The target was thioredoxin domain-containing protein 9, from Metazoa.

Target sequence: MAVNIQAAVARNLLEASKVIEEQIDAEIEKLDKLADEDLEGLRQKRLDAMKKYEKKKREWLEKGHGEYTELTSEPEFFEACKGSEDVVVHFFRESTFRCKIVDKHLAILAQKHLETRFCKISVDRAPFLCDRMKIRVLPTIVLFKDFKSKDFIIGFDDLGGVDDFSTEMLEWRIARAHVIRYSGDLSVPPTEGTKERRPMLNVERKTIRGRAGDDSDDDE

Starting minibinder sequence: MSKEEIREKLFDFLEEKVLGSELGEEFEIPMGVFGYDDDLEAVIQNLDEMEEMAEDALWLYQNMGDQEDEEVREGIEELKELLEEIRKQQ

Backbone model:
Amino acid sequence: MAVNIQAAVARNLLEASKVIEEQIDAEIEKLDKLADEDLEGLRQKRLDAMKKYEKKKREWLEKGHGEYTELTSEPEFFEACKGSEDVVVHFFRESTFRCKIVDKHLAILAQKHLETRFCKISVDRAPFLCDRMKIRVLPTIVLFKDFKSKDFIIGFDDLGGVDDFSTEMLEWRIARAHVIRYSGDLSVPPTEGTKERRPMLNVERKTIRGRAGDDSDDDE
Amino acid sequence: MSKEEIREKLFDFLEEKVLGSELGEEFEIPMGVFGYDDDLEAVIQNLDEMEEMAEDALWLYQNMGDQEDEEVREGIEELKELLEEIRKQQ
């Protein structure tokens, strides 16, 4: 009686262990199948998002986005604001060197942010706009969403108060008005003075990358 | 004409000719650029604000409106009359 009970218990434990092992194997196979289905679902969502973006990109290019352009009259300014949901307008004068600094940054950002129209207008051609929007300091950048002025970037004070601010600093400041897509943290400005310092070790000296606004490997 | 009567006529013009018409749809868009919101009663409180709004509307009609359109020409004349009345009160 005692020996037969021990043998029966041992056999039952072996059968239970085998049943448990089979249940674990089935659960593993079920999870693997669900993981494969999830990956295919994620792949399809990415493809759909890419198609949607390519359609939007074509629409923006047809509107003339992607280029940093000069508006030649005040009526042309109103047409630009009518034609685009998000507009960045630089009020400038040819004789003002700081406006040329802004031009360089905005030309780069216009190519990066196709969702937004980037343009400039000479204050000498915009007396009505300057009077009504109280444009008194140059450069001034006005940020428009849905035909409404949302923010003003007046001179360089918000850009660290220096002439050599980075393109990323200006990008961040513009993104605060929600007129461009921005992947960074809107609450934290780019680190001032963090700039790429490594020399370009090119044999030919021909490869030039935009160094303004690139701060990824600056040790300072 | 009293300040209140001028304000009421200017408001009615902007509501009818800006918000309520095809020209008004295009005109309303330019008004948004100057920071004027849909609440025109909040913007138009004194003679200086009435003058500024009427001057902006006149500029937009003269520069954005089709000058061969009778409604545009009539709107320009109405705005000029309102501006004259506003300036008499100042």

All structures and changes in binding described here were predicted by computation, and none was measured.

## Trial 1: E26Y

The substitution E26Y, in binder helix 2, ranked better than the starting design. The glutamate had made no lasting contact with the target, whereas the tyrosine lay against target E79 and K82 and hydrogen-bonded to E79. A ring that covers the aliphatic stems of charged residues and offers a hydroxyl to their tips plausibly suited this polar patch. Although binder V33 lost its packing against target F147, the design became the reference, the running best against which a trial was judged.

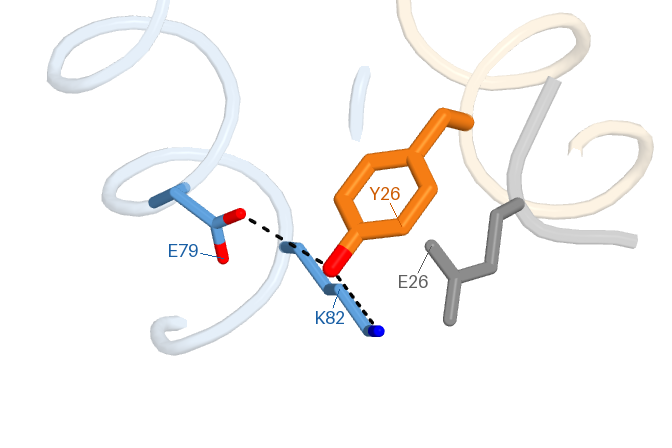
E26Y beside target E79 and K82, with the old side chain in gray, the new one in orange and target residues in blue. These views use one predicted model apiece and draw its polar contacts as dashes; the text counts only contacts that most of the models share.

## Trial 2: M64E

M64E, in binder helix 3, was computed to be strongly unfavorable. The methionine had rested on target P75 and E79, but the variant could not be placed reliably, so its contacts were unknown. Exchanging a flexible hydrophobic side chain for a carboxylate near an acidic residue was a possible cause.

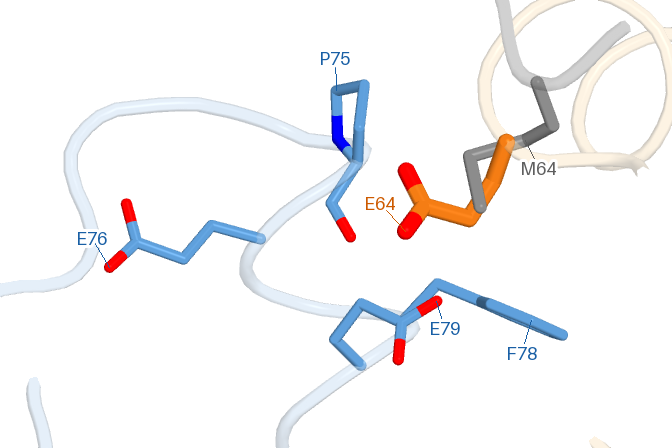
M64E with target P75, E76, F78 and E79.

## Trial 3: G32N

Predicted affinity was essentially unchanged by G32N in helix 2. The glycine had only grazed target F147, K148 and S149, and the asparagine settled against K148. Meanwhile, binder V33 lost its contact with target F77 and its backbone hydrogen bond to F147, and binder F34 lost contact with target F128. These losses may have offset the gain, and glycine was retained.

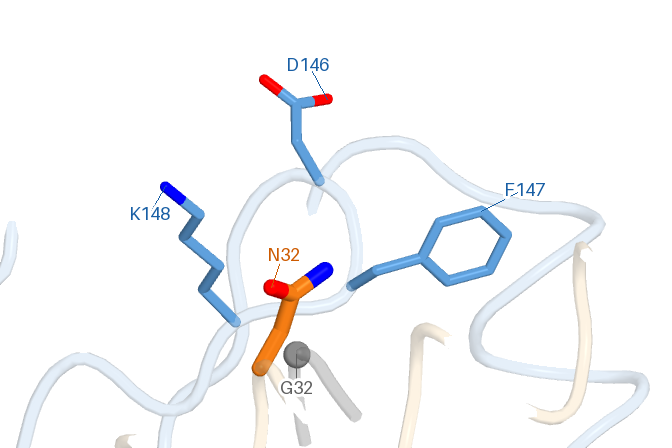
G32N near target D146, F147 and K148.

## Trial 4: V33L

V33L, also in helix 2, was predicted to be neutral. Valine had nestled against target F77 and F144, with its backbone hydrogen-bonded to F147 and S149; leucine met target M133 instead. Binder Y26 gained contact with target F78, while binder F34 parted from target L129. The larger side chain apparently traded one set of interactions for another of similar worth, and it was not kept.

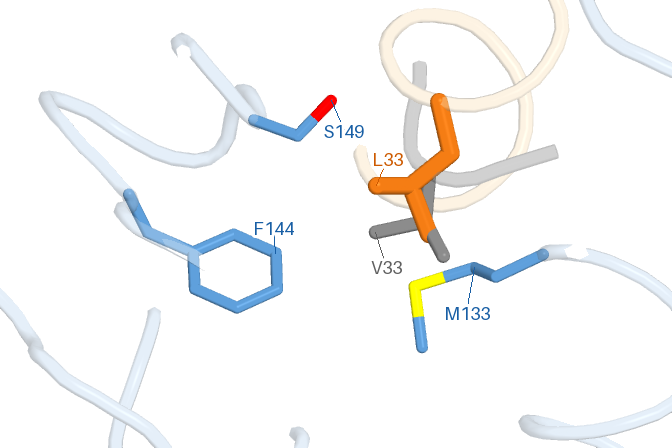
V33L with target M133, F144 and S149, the old binder superimposed on the new pose.

## Trial 5: E52D

With E52D in helix 3, the design ranked about level with the reference. The glutamate had only brushed target R132, whereas the aspartate lay against it and formed a salt bridge. An ion pair can cost as much in lost hydration as it returns, which may explain the lack of benefit. The reference kept E52.

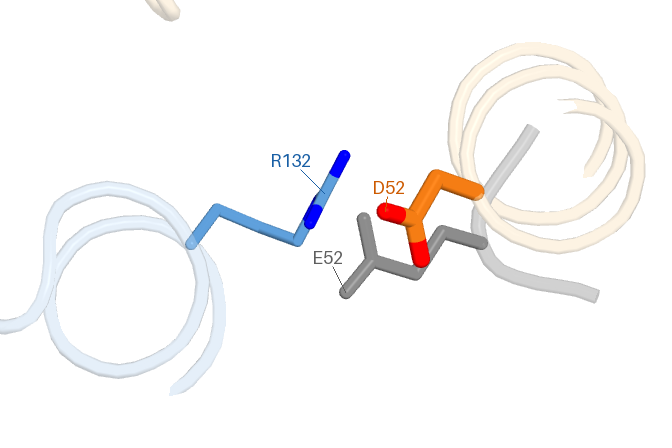
E52D beside target R132.

## Trial 6: M64Y

M64Y ranked far worse and was discarded. In place of a complex with methionine against target P75 and E79, the prediction gave no trustworthy arrangement. Since tyrosine is uncharged, repulsion could not account for both results at this position. A need for a slender, pliable, nonpolar side chain would fit both.

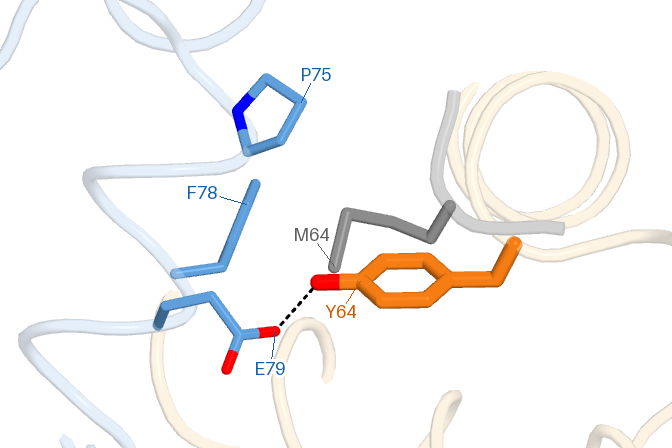
M64Y with target P75, F78 and E79.

## Trial 7: V33M

V33M had little effect on predicted affinity. The methionine found no stable partner, giving up valine's contacts with target F77 and F144 and the backbone hydrogen bonds to F147 and S149. The binder shifted, and its Y26 gained contact with target F78. The contacts did not clearly explain why these losses cost so little, and valine stayed.

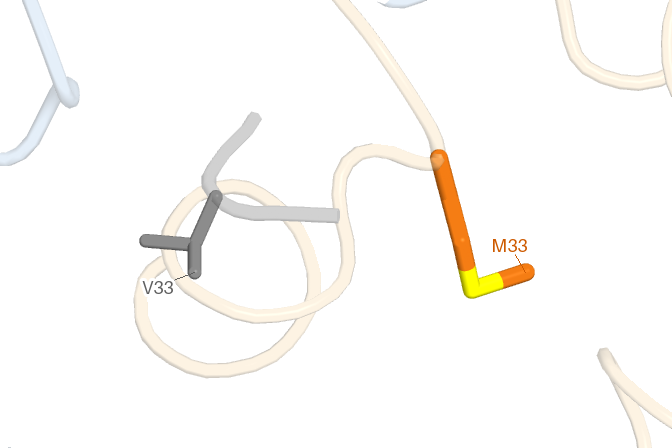
V33M with the old binder superimposed on the new pose and no target residue near enough to draw.

## Trial 8: D56N

D56N, in helix 3, was predicted to stabilize the complex. The aspartate had touched target F128 and R132 and formed a salt bridge with the arginine. The asparagine remained against R132 and hydrogen-bonded to it, without the F128 contact. A neutral amide may have been easier to shield from water near the aromatic surface while still satisfying the arginine. D56N joined E26Y in the reference.

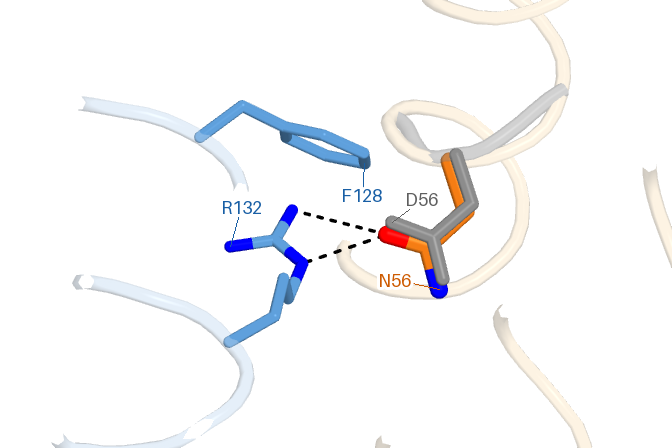
D56N with target F128 and R132.

## Trial 9: E25S

The computed effect of E25S, in helix 2, was negligible. The glutamate had lain against target K82 and F147 and formed a salt bridge with K82, whereas serine made only a hydrogen bond to the lysine. The ion pair thus seemed replaceable, but the reference was left as it was.

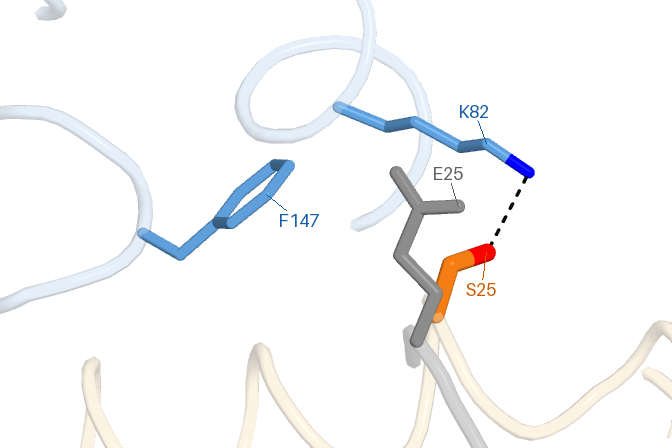
E25S near target K82 and F147.

## Trial 10: E25D

E25D ranked about the same as the reference and was not adopted. The shorter acid preserved the salt bridge to target K82 but gave up glutamate's packing against K82 and F147, suggesting that this packing contributed little.

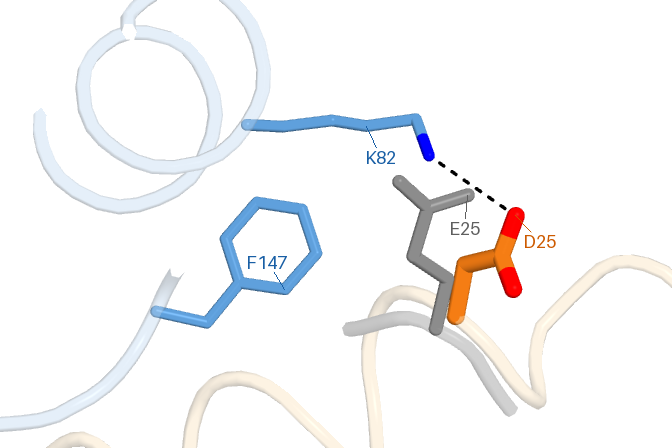
E25D near target K82 and F147.

## Trial 11: E25L

Predicted affinity held steady with E25L. Leucine leaned on target K82, without the salt bridge or the contact with target F147. Acidic, small polar and hydrophobic side chains had now fared alike, as might be expected at the solvent-exposed edge of an interface. Binder E25 remained.

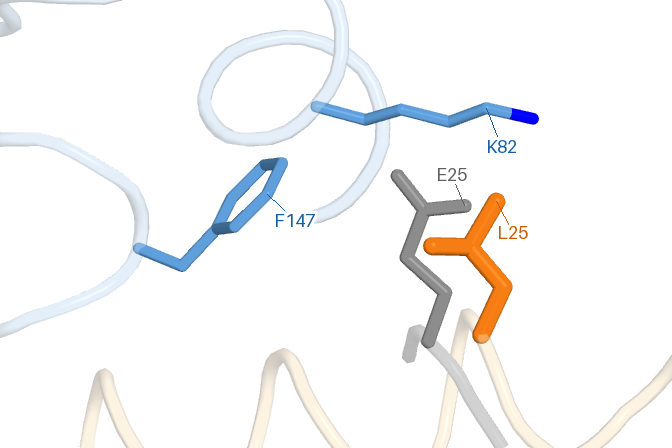
E25L near target K82 and F147.

## Trial 12: Y26M

Y26M was computed to be neutral. In the reference, the tyrosine spanned target F78, E79 and K82 and hydrogen-bonded to E79 and K82. Methionine touched only K82, and binder E25 lost its salt bridge to that lysine. The earlier benefit of tyrosine may therefore have owed more to covering K82 than to hydrogen bonding. Tyrosine was retained.

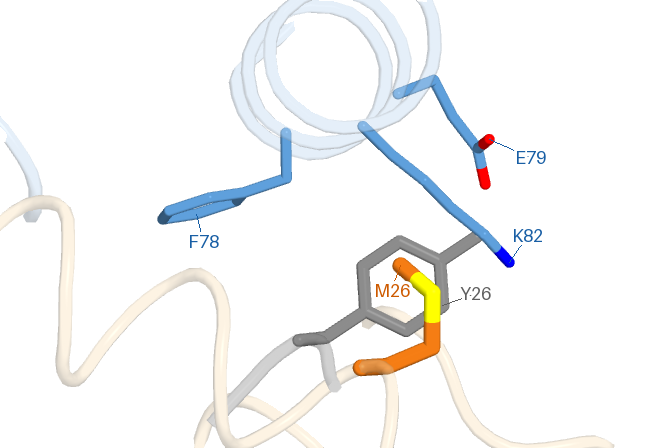
Y26M with target F78, E79 and K82.

## Trial 13: P30S

Predicted affinity increased greatly with P30S in helix 2. Proline had scarcely reached target F78, whereas serine sat against it, and D38, in a binder loop, gained a salt bridge to target K148. Proline constrains the backbone and lacks the amide hydrogen used in helical hydrogen bonding, so its removal may have let this segment seat better. No other replacement was tried, leaving open whether serine itself mattered. P30S was carried forward with E26Y and D56N.

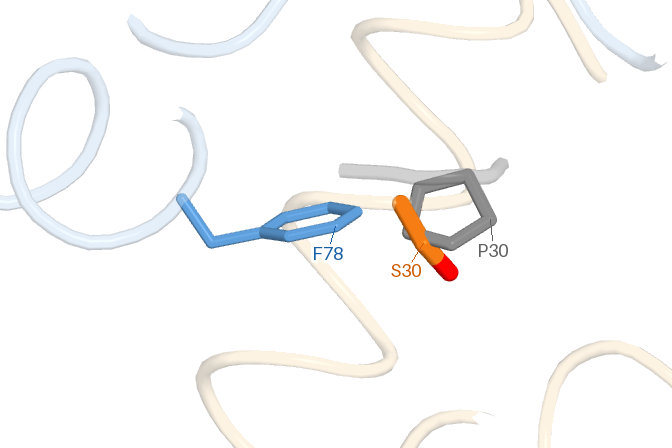
P30S beside target F78.

## Trial 14: E52P

E52P ranked roughly even with the new reference. Proline lost the glutamate's contact with target R132, and binder N56 also ceased to pack against that arginine. Binder V33 gained contact with target M133 while losing its packing against F147. Tolerance of both aspartate and proline suggested that position 52 contributed little, and the substitution was not kept.

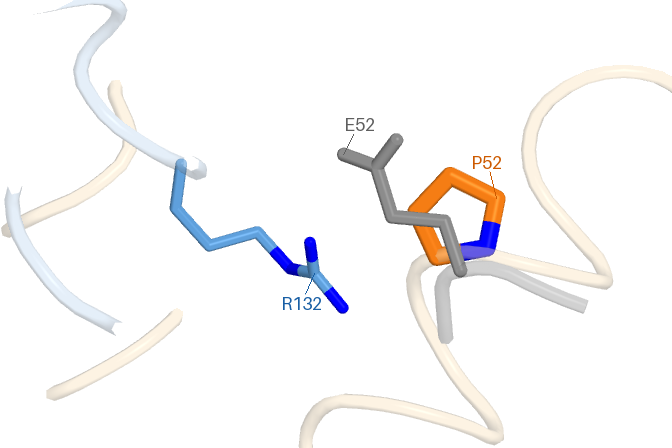
E52P beside target R132.

## Trial 15: M64E

M64E, now made on the reference containing P30S and D56N, was predicted to be strongly deleterious. Methionine had rested on target P75 and F78; glutamate kept only the P75 contact and brought its charge close to target E79. Binder Y26 lost its packing against target F78 and E79, along with its hydrogen bond to E79.

Binder V33 and F34 gained contact with target F78, and binder E52 formed a salt bridge with target R132, but these did not compensate. Loss of methionine's nonpolar fit, here compounded by repulsion, was the likely cause. M64 stayed.

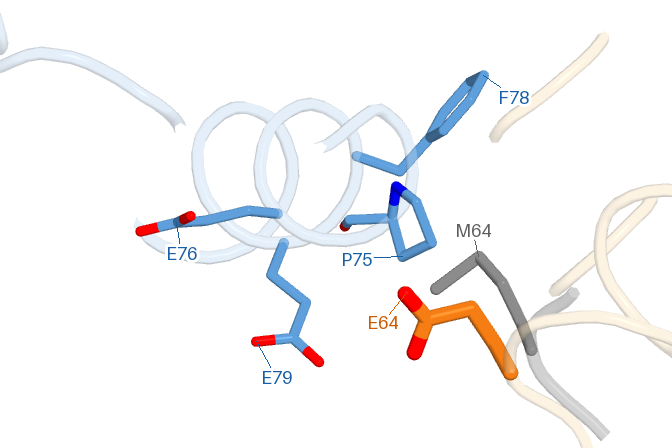
M64E with target P75, E76, F78 and E79.

## Trial 16: E25S

Repeated on the current reference, E25S was again predicted to be neutral. A hydrogen bond to target K82 replaced glutamate's packing and salt bridge, consistent with a permissive position. The reference did not change.

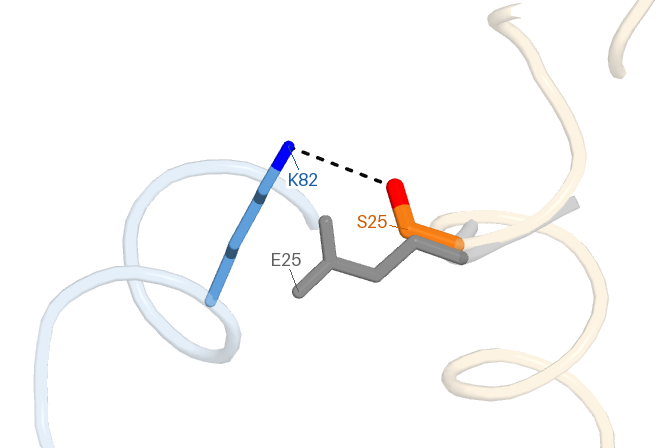
E25S beside target K82.

## The final design

The best design was that of trial 13, carrying E26Y, P30S and D56N. It ranked far better than the starting design, and its interface was predicted with confidence.

Final sequence: MSKEEIREKLFDFLEEKVLGSELGEYFEISMGVFGYDDDLEAVIQNLDEMEEMAENALWLYQNMGDQEDEEVREGIEELKELLEEIRKQQ

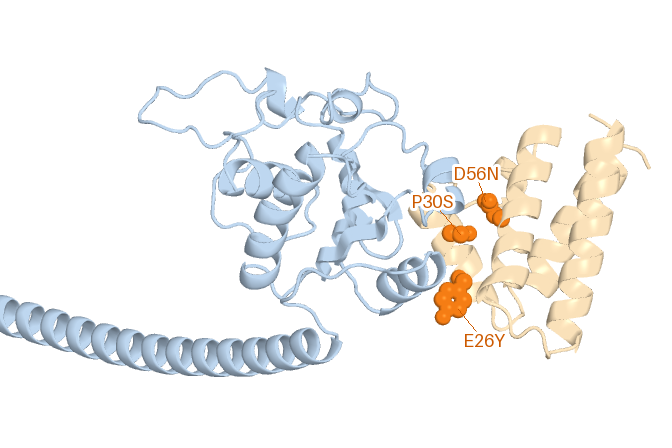
The final complex, with the target in pale blue, the binder in pale orange and the side chains that differ from the start as orange spheres.

## What the predictions favored

The favored binder covered a largely aromatic target surface using helices 2 and 3. Target F78 was central, surrounded by binder Y26, I29, S30, W59, L60 and M64. Binder F34 met target F128, L129, R132 and M133, while binder V33 met target F77, F144 and F147. Backbone hydrogen bonds tied binder G32 and V33 to the target's F147–S149 segment, and binder D38 and E55 paired with target K148 and R132, respectively. Binder I29, F34, D38, E55, W59 and L60 were never varied, so their roles rested on modelled contacts alone.

The predictions favored a large uncharged side chain, tyrosine or methionine, at binder position 26 over target K82. They also favored serine over proline at position 30, and a neutral amide over an acid at position 56, facing target R132. Position 64 was best left as a flexible, nonpolar methionine, and the substitutions to avoid were an acid or a bulky tyrosine there. Positions 25, 32, 33 and 52 tolerated the replacements tried without gain, and simply adding a salt bridge at position 52 or removing one at position 25 made little difference to predicted affinity.